Q: Which surface of the target, a DUF7344 domain-containing protein from Halosimplex, does this 65-residue minibinder cover?

Target: MSSQKPTTVPVSQLSEADDDLVYSALAVADRRFVLAMLADREGPVHLSSVADALAARKHDGTGSAESTVRSTTTALYHVHAPKLDDAGLARFDREAEEVELAVDAERVRDIVDLPSID

Starting binder: GPLKPLTRAERKELSRLRDEAYAEMAKRIAEFEKTLPEEEAFEKTVALYEEYYVKLDRRKRELQA

The two are predicted to dock like this:
């Protein structure tokens, strides 16, 4: 059992606001899924790849799969990636439309571990 | 002068404003989807997201002034 150091990386950059920002970012299941996906990857991931995977999980047969991907991409670009960046959990390059994990992948497993992400 | 970095309280305020904006946008997007054809609803949704991005970015720059 490891230490419960909530303000690990990078503490001096994200200290007092980080816990609140992290909790806000993790309140939404879509953002938790994005983090889990990024923890399995090395380097930046284009938002289109994230959107495809996320939309596949969310599609409920209502409307077209294409429409679900399109709306998921829009929300990732305008809401979710910025929220993850605010929290210091990911870096969002808006121009490149890429997102990359900004914390240790092991920390992501601690953050998103409680409910299974299957 | 040069832009100052945001304090942690200011970063938290911007995050809260983003959450409030998203909640309001969700209501308006649902309205678009109920009242407009699919393509028109999507176009308005994208425009709405861009509108809120500009507002939040402006607020951030005001805090950094």
């Amino acid at each position: 059992m490891s230490s419960q150091k909530p303000t690990t990386v990078p503490v001096s950059q994200l200290s007092e606001a980080d816990d609140d920002l992290v909790y806000s970012a993790l309140a939404v299941a879509d953002r938790r899924f994005v983090l889990a996906m990024l923890a399995d990857r090395e380097g930046p991931v284009h938002l289109s790849s994230v959107a495809d995977a996320l939309a596949a999980r969310k599609h409920d047969g209502t409307g077209s799969a294409e429409s679900t991907v399109r709306s998921t991409t829009t929300a990732l670009y305008h809401v979710h990636a910025p929220k993850l960046d605010d929290a210091g959990l990911a870096r969002f390059d808006r121009e490149a439309e890429e997102v990359e994990l900004a914390v240790d992948a092991e920390r992501v497993r601690d953050i998103v571990d409680l409910p299974s992400i299957d | 002068g040069p832009l100052k970095p945001l304090t942690r309280a200011e970063r938290k305020e911007l995050s809260r404003l983003r959450d409030e904006a998203y909640a309001e946008m969700a209501k308006r997007i649902a309205e678009f989807e109920k009242t407009l054809p699919e393509e028109e609803a999507f176009e308005k949704t994208v425009a709405l997201y861009e509108e809120y991005y500009v507002k939040l970015d402006r607020r951030k720059r005001e805090l950094q002034a």

A: A mostly helical one. The binder's first helix lies against target D20, V79, P82, K83 and D86, and its second against target S67, R70, T74, H78, V79 and R94. All structures and binding effects here are predictions from modelled interfaces, not measurements.

Q: The starting binder is the template, the best design so far, against which each variant is compared. Its Y49 packs against target T74, H78 and V79, and its Y53 against target R94. What do Y49V and Y53L do?

A: Predicted affinity decreases sharply, and the variant has no reliable pose. Smaller side chains may leave this surface poorly covered, though the two effects cannot be separated.

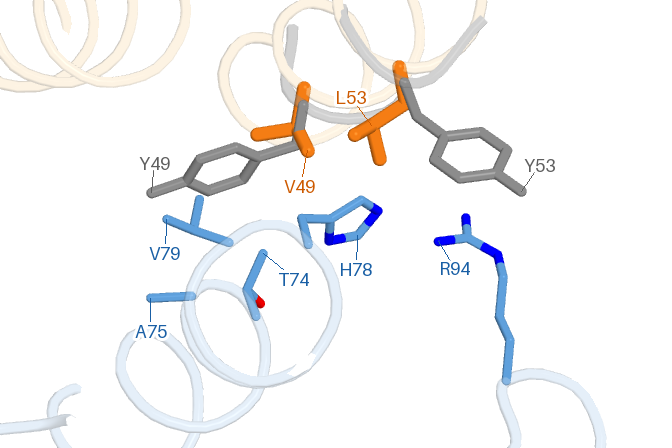
Y49V and Y53L near target T74, H78, V79 and R94, with old side chains gray, new ones orange and target residues blue. Throughout, dashed lines are the polar contacts of just the one model drawn; the text goes by what most predictions agree on, which may be fewer bonds.

Q: Binder E38 hydrogen-bonds to target S67. What about E38D with Y53I, which replaces the ring against target R94?

A: The pair is predicted to be strongly deleterious, leaving the binder's placement uncertain. Aspartate may fall short of the serine, or isoleucine may be a poor substitute for a flat ring.

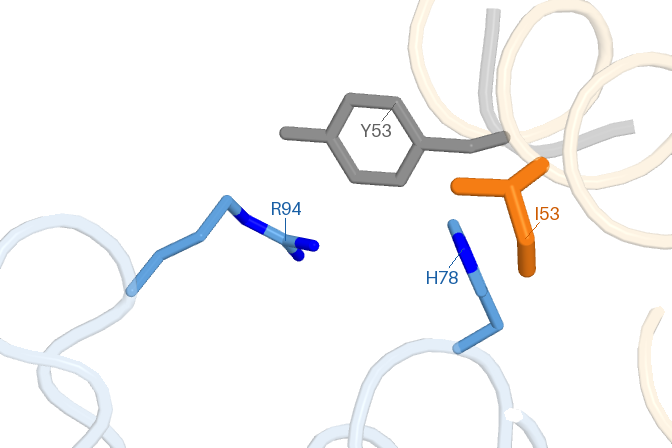
Y53I near target H78 and R94.

Q: Binder Y22 and Y49 both touch target V79. Can they become leucines, Y22L and Y49L?

A: Predicted affinity falls steeply, and no convincing complex emerges. Leucine keeps the hydrophobic character, so reach, shape or the hydroxyl may be what is missing.

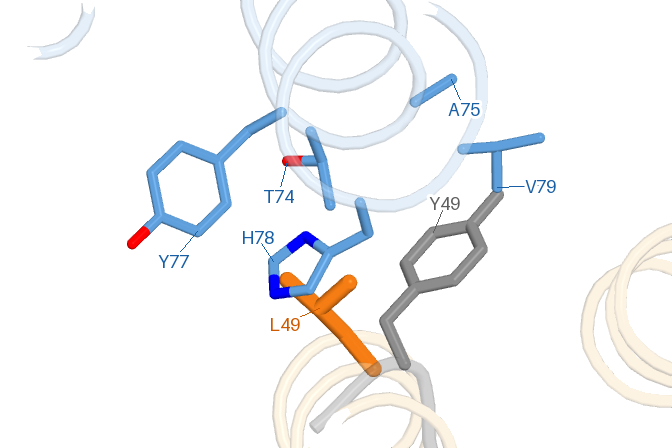
Y49L near target T74, H78 and V79.

Q: And Y49R alone, replacing the tyrosine on target T74, H78 and V79?

A: This too is predicted to be highly deleterious, with no dependable pose. The added positive charge may be unwelcome near target R70.

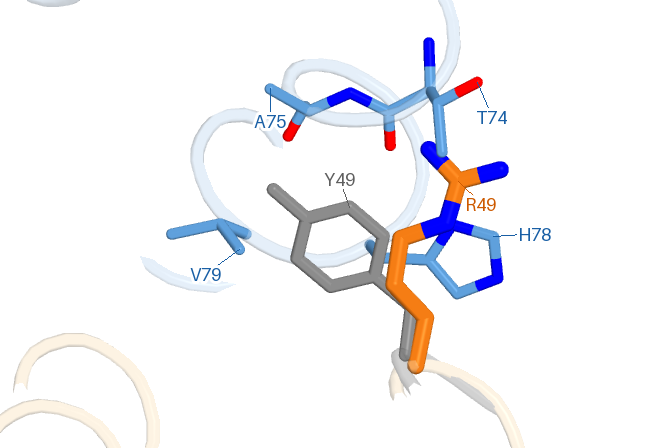
Y49R near target T74, H78 and V79.

Q: Binder E50 hydrogen-bonds to target H78, which Y49 also touches. How do Y49L and E50S fare?

A: There is a large decrease in predicted affinity, and the binding mode is unresolved. Shortening both side chains plausibly loosens the hold on that histidine.

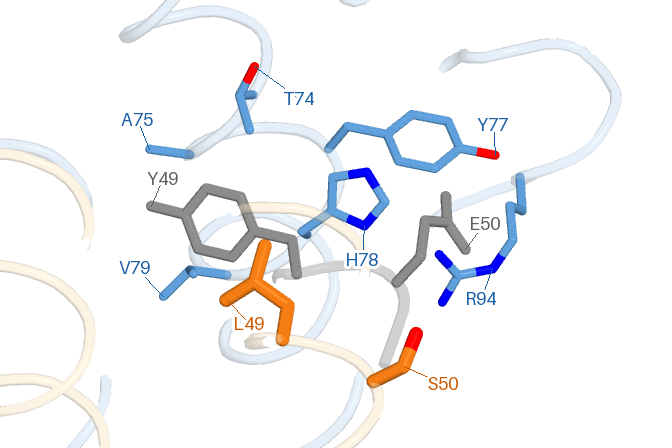
Y49L and E50S near target T74, H78, V79 and R94.

Q: Binder K12 forms a salt bridge with target D20. What if K12R accompanies Y49E, at the tyrosine covering target T74, H78 and V79?

A: Predicted affinity increases, and this variant becomes the template. The binder shifts: R12 pairs with both target D18 and D20, while E49 forms a salt bridge with target R70 and a hydrogen bond to S71. Binder S15 gains a hydrogen bond to target S24, and binder R11 reaches target L21, though some contacts go, including the bridge from binder E39 to target R70. Both new side chains meet opposite charges, which probably helps, but neither mutation can be credited alone.

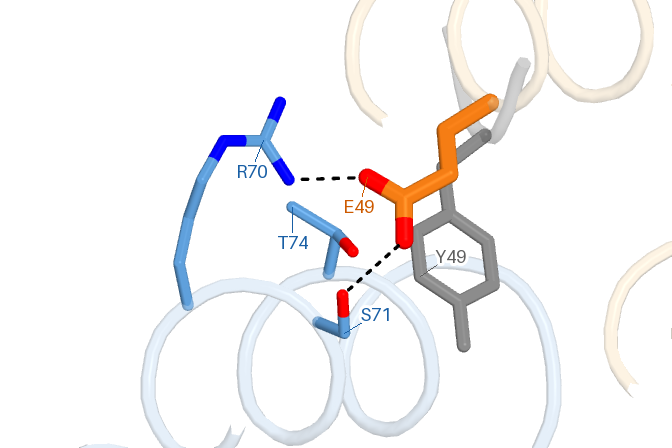
Y49E near target R70, S71 and T74.

Q: In this template, binder E38 hydrogen-bonds to the backbone of target S64, and binder Y53 rests on target T74 and H78. What follows from E38P and Y53R?

A: Together they are predicted to be strongly deleterious, and no clear pose is found. Proline cannot make that side-chain bond and may strain the helix, while arginine gives up the aromatic packing.

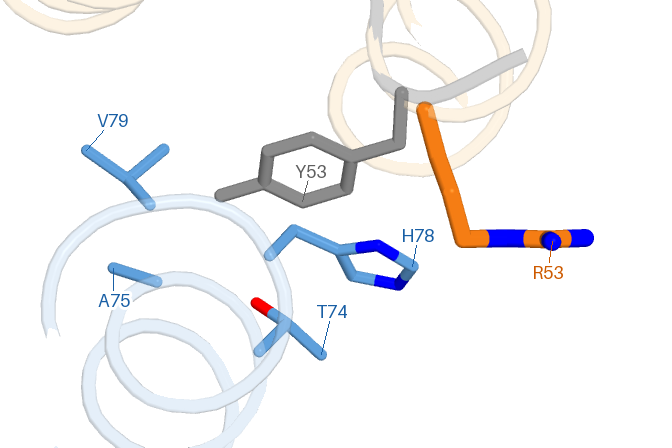
Y53R near target T74 and H78.

Q: Binder R18 lies on target V79, P82 and K83 and hydrogen-bonds to the backbone of H78. What does R18F do?

A: It greatly decreases predicted affinity, leaving no trustworthy pose. Arginine can pack with its stem while donating a hydrogen bond from its tip, and phenylalanine presumably cannot fill both roles.

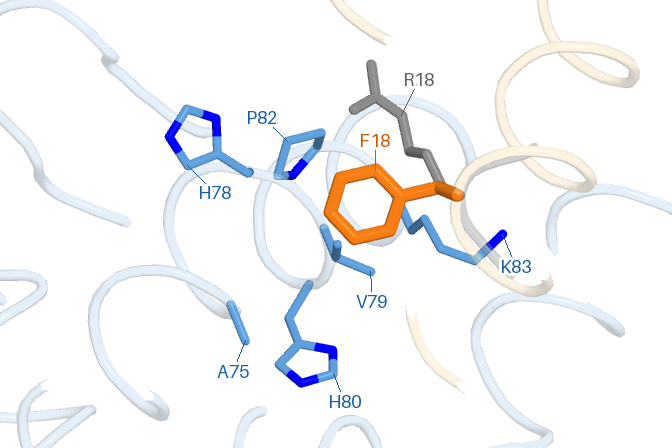
R18F near target H78, V79, P82 and K83.

Q: Binder V46 packs against target R70. What about V46D?

A: The mutation is predicted to be very deleterious, with the complex poorly defined. An acid near arginine sounds attractive, but this position may need nonpolar contact, and aspartate could also repel the binder's own E49 one turn away.

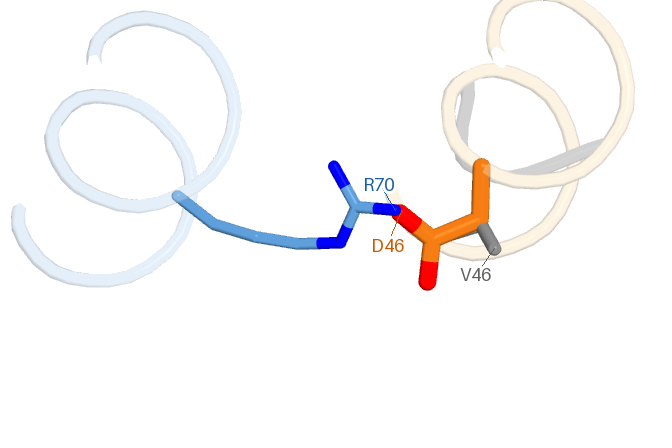
V46D near target R70.

Q: Binder Y22 hydrogen-bonds to target D30 and touches A75, V79 and H80, while binder F42 sits on target S67 and R70. How do Y22M and F42Y turn out?

A: Predicted affinity increases greatly, and both are carried into the template. M22 keeps only target V79, and Y42 touches the same residues as the phenylalanine. Binder R11 gains contact with target D86, while binder E49 loses its hydrogen bond to target S71. Flexible methionine may fit more easily, or the new hydroxyl may suit a polar patch, but the contacts do not explain so large a gain.

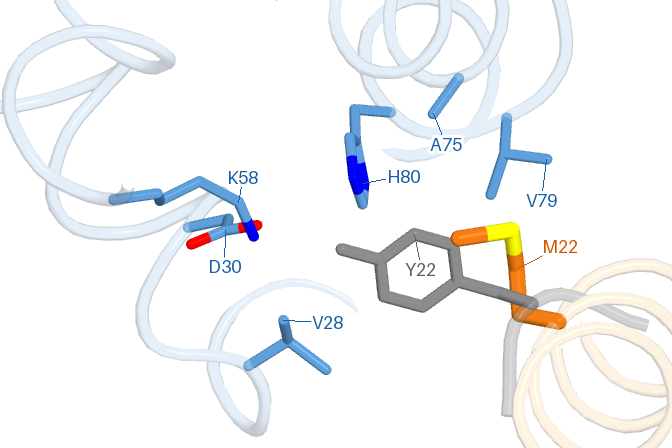
Y22M near target D30, A75, V79 and H80.

Q: Binder E10 has no consistent contact with the target. What is the effect of E10D?

A: It is predicted to be beneficial and joins the template. D10 makes no lasting contact either, and binder D57 loses a hydrogen bond to target H78, so the interface offers no explanation.

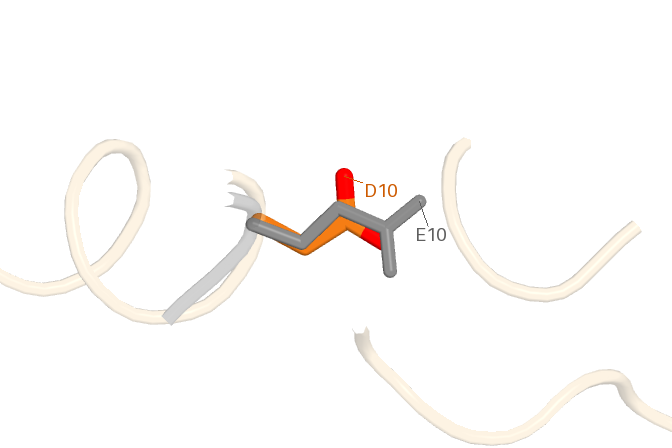
E10D, with no target residue close enough to be drawn.

Q: Binder V46 packs on target R70, and binder E49 forms a salt bridge with it. What about V46D with E49W?

A: A steep decrease in predicted affinity follows, without a credible pose. Tryptophan removes the salt bridge, but V46D already fared badly alone, so the tryptophan's share is unknown.

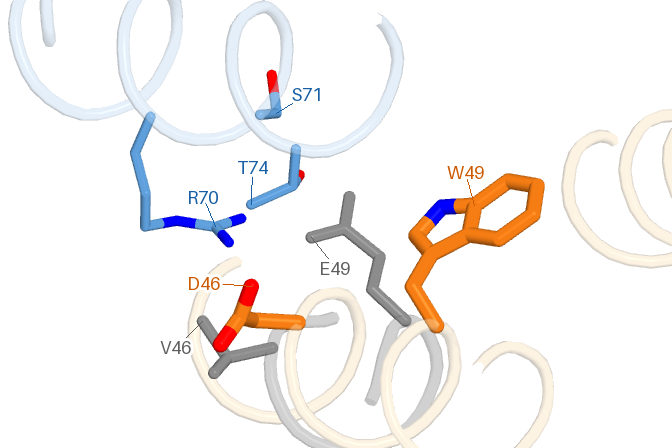
V46D and E49W near target R70, S71 and T74.

Q: Binder L56 only grazes target H78 and V79. What if L56T is paired with E49Q, at the glutamate bridging to target R70?

A: The combination is predicted to be strongly deleterious. The binder shifts, with Q49 lying on target T74 and H78 and T56 making no regular contact. Binder Y53 leaves target T74 for P82 and R94, and binder K60 gains a salt bridge to target D86. Glutamine is about the size of glutamate, which suggests that the charge holds this helix in place, although L56T may contribute.

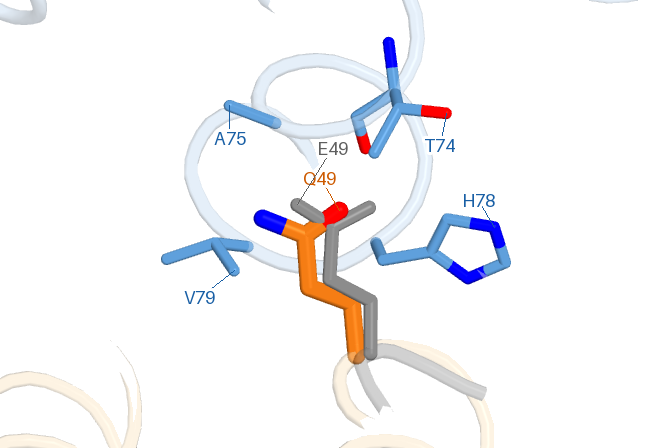
E49Q near target T74, H78 and V79.

Q: Binder R11 touches target L21 and D86, and binder Y53 covers target T74 and H78. How do R11M and Y53W compare?

A: Predicted affinity decreases markedly, and the binder has no settled placement. Methionine removes a positive charge beside an acid, and tryptophan may be too bulky. Either could be responsible.

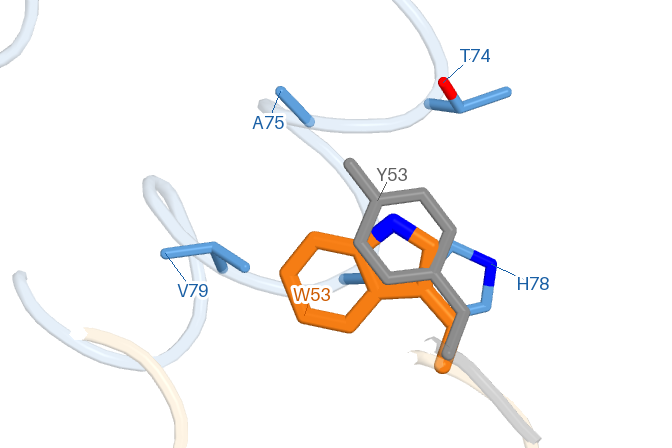
Y53W near target T74 and H78.

Q: Binder R8 forms a salt bridge with target D18. Binder D19 forms one with target K83 and hydrogen-bonds to S24. What do R8L and D19R do?

A: They are predicted to be highly deleterious, yielding no reliable complex. The likely cause is lost charge pairing: leucine cannot make a salt bridge, and R19 would face the positive target K83 and R31.

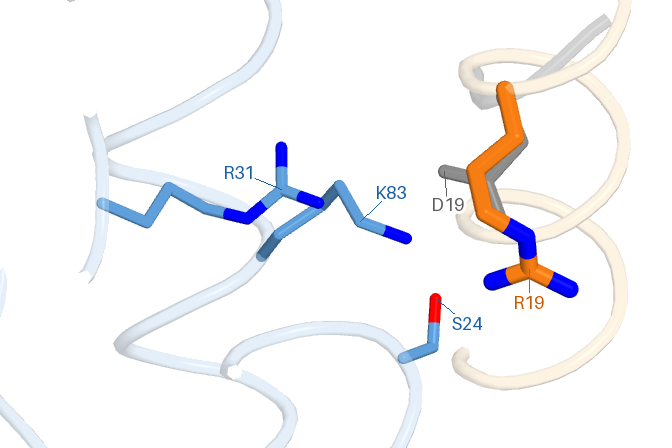
D19R near target S24, R31 and K83.

Q: And D19Q with Y42F, where binder D19 holds target S24 and K83 and binder Y42 rests on target S67?

A: Predicted affinity is greatly decreased, and the pose is uncertain. Glutamine lacks the charge to pair with target K83. Phenylalanine was compatible with a defined pose in earlier templates, which points toward D19Q, but the lost hydroxyl may matter too.

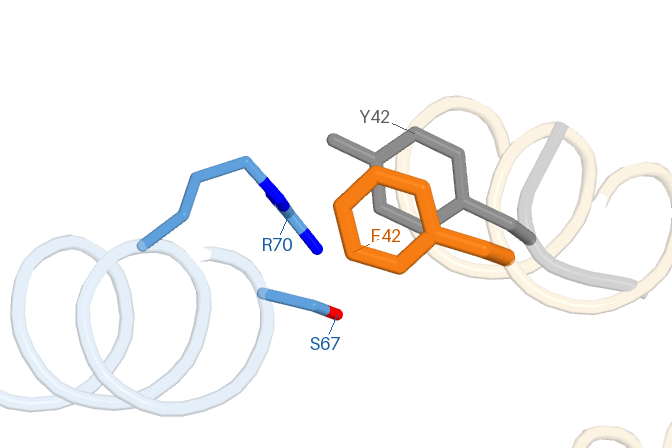
Y42F near target S67 and R70.

Q: Which design is best overall?

A: The template carrying E10D, K12R, Y22M, F42Y and Y49E. Its interface is modelled with confidence, and its predicted affinity is far above that of the starting binder.

Final binder: GPLKPLTRADRRELSRLRDEAMAEMAKRIAEFEKTLPEEEAYEKTVALEEEYYVKLDRRKRELQA

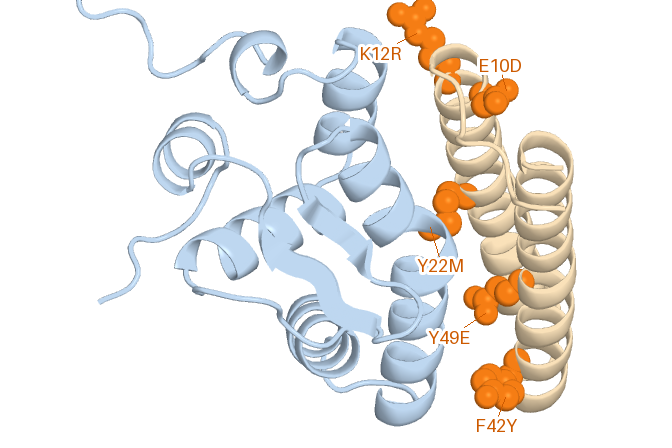
The final complex, with the target pale blue, the binder pale orange and the changed side chains as orange spheres.

Q: What does this target want from a binder?

A: On the binder's first helix, the predictions favor matched charges: arginines at 8 and 12 for target D18 and D20, and aspartate at 19 for target K83 and S24, supported by hydrogen bonds from binder S15. Arginines at 11 and 18 add packing near target D86, with R18 also bonding to the backbone of target H78. Methionine at 22 covers target V79.

On the second helix, they favor valine at 46 and glutamate at 49 against target R70, tyrosine at 42 on target S67, and tyrosine at 53 over target T74 and H78. Binder D57 pairs with target R94.

Most of these preferences come from paired mutations and remain tentative. The clearest things to avoid, each predicted to be deleterious alone, are phenylalanine at 18, aspartate at 46 and arginine at 49. Every variant that replaces binder Y53 or removes the charge of D19 also fares much worse.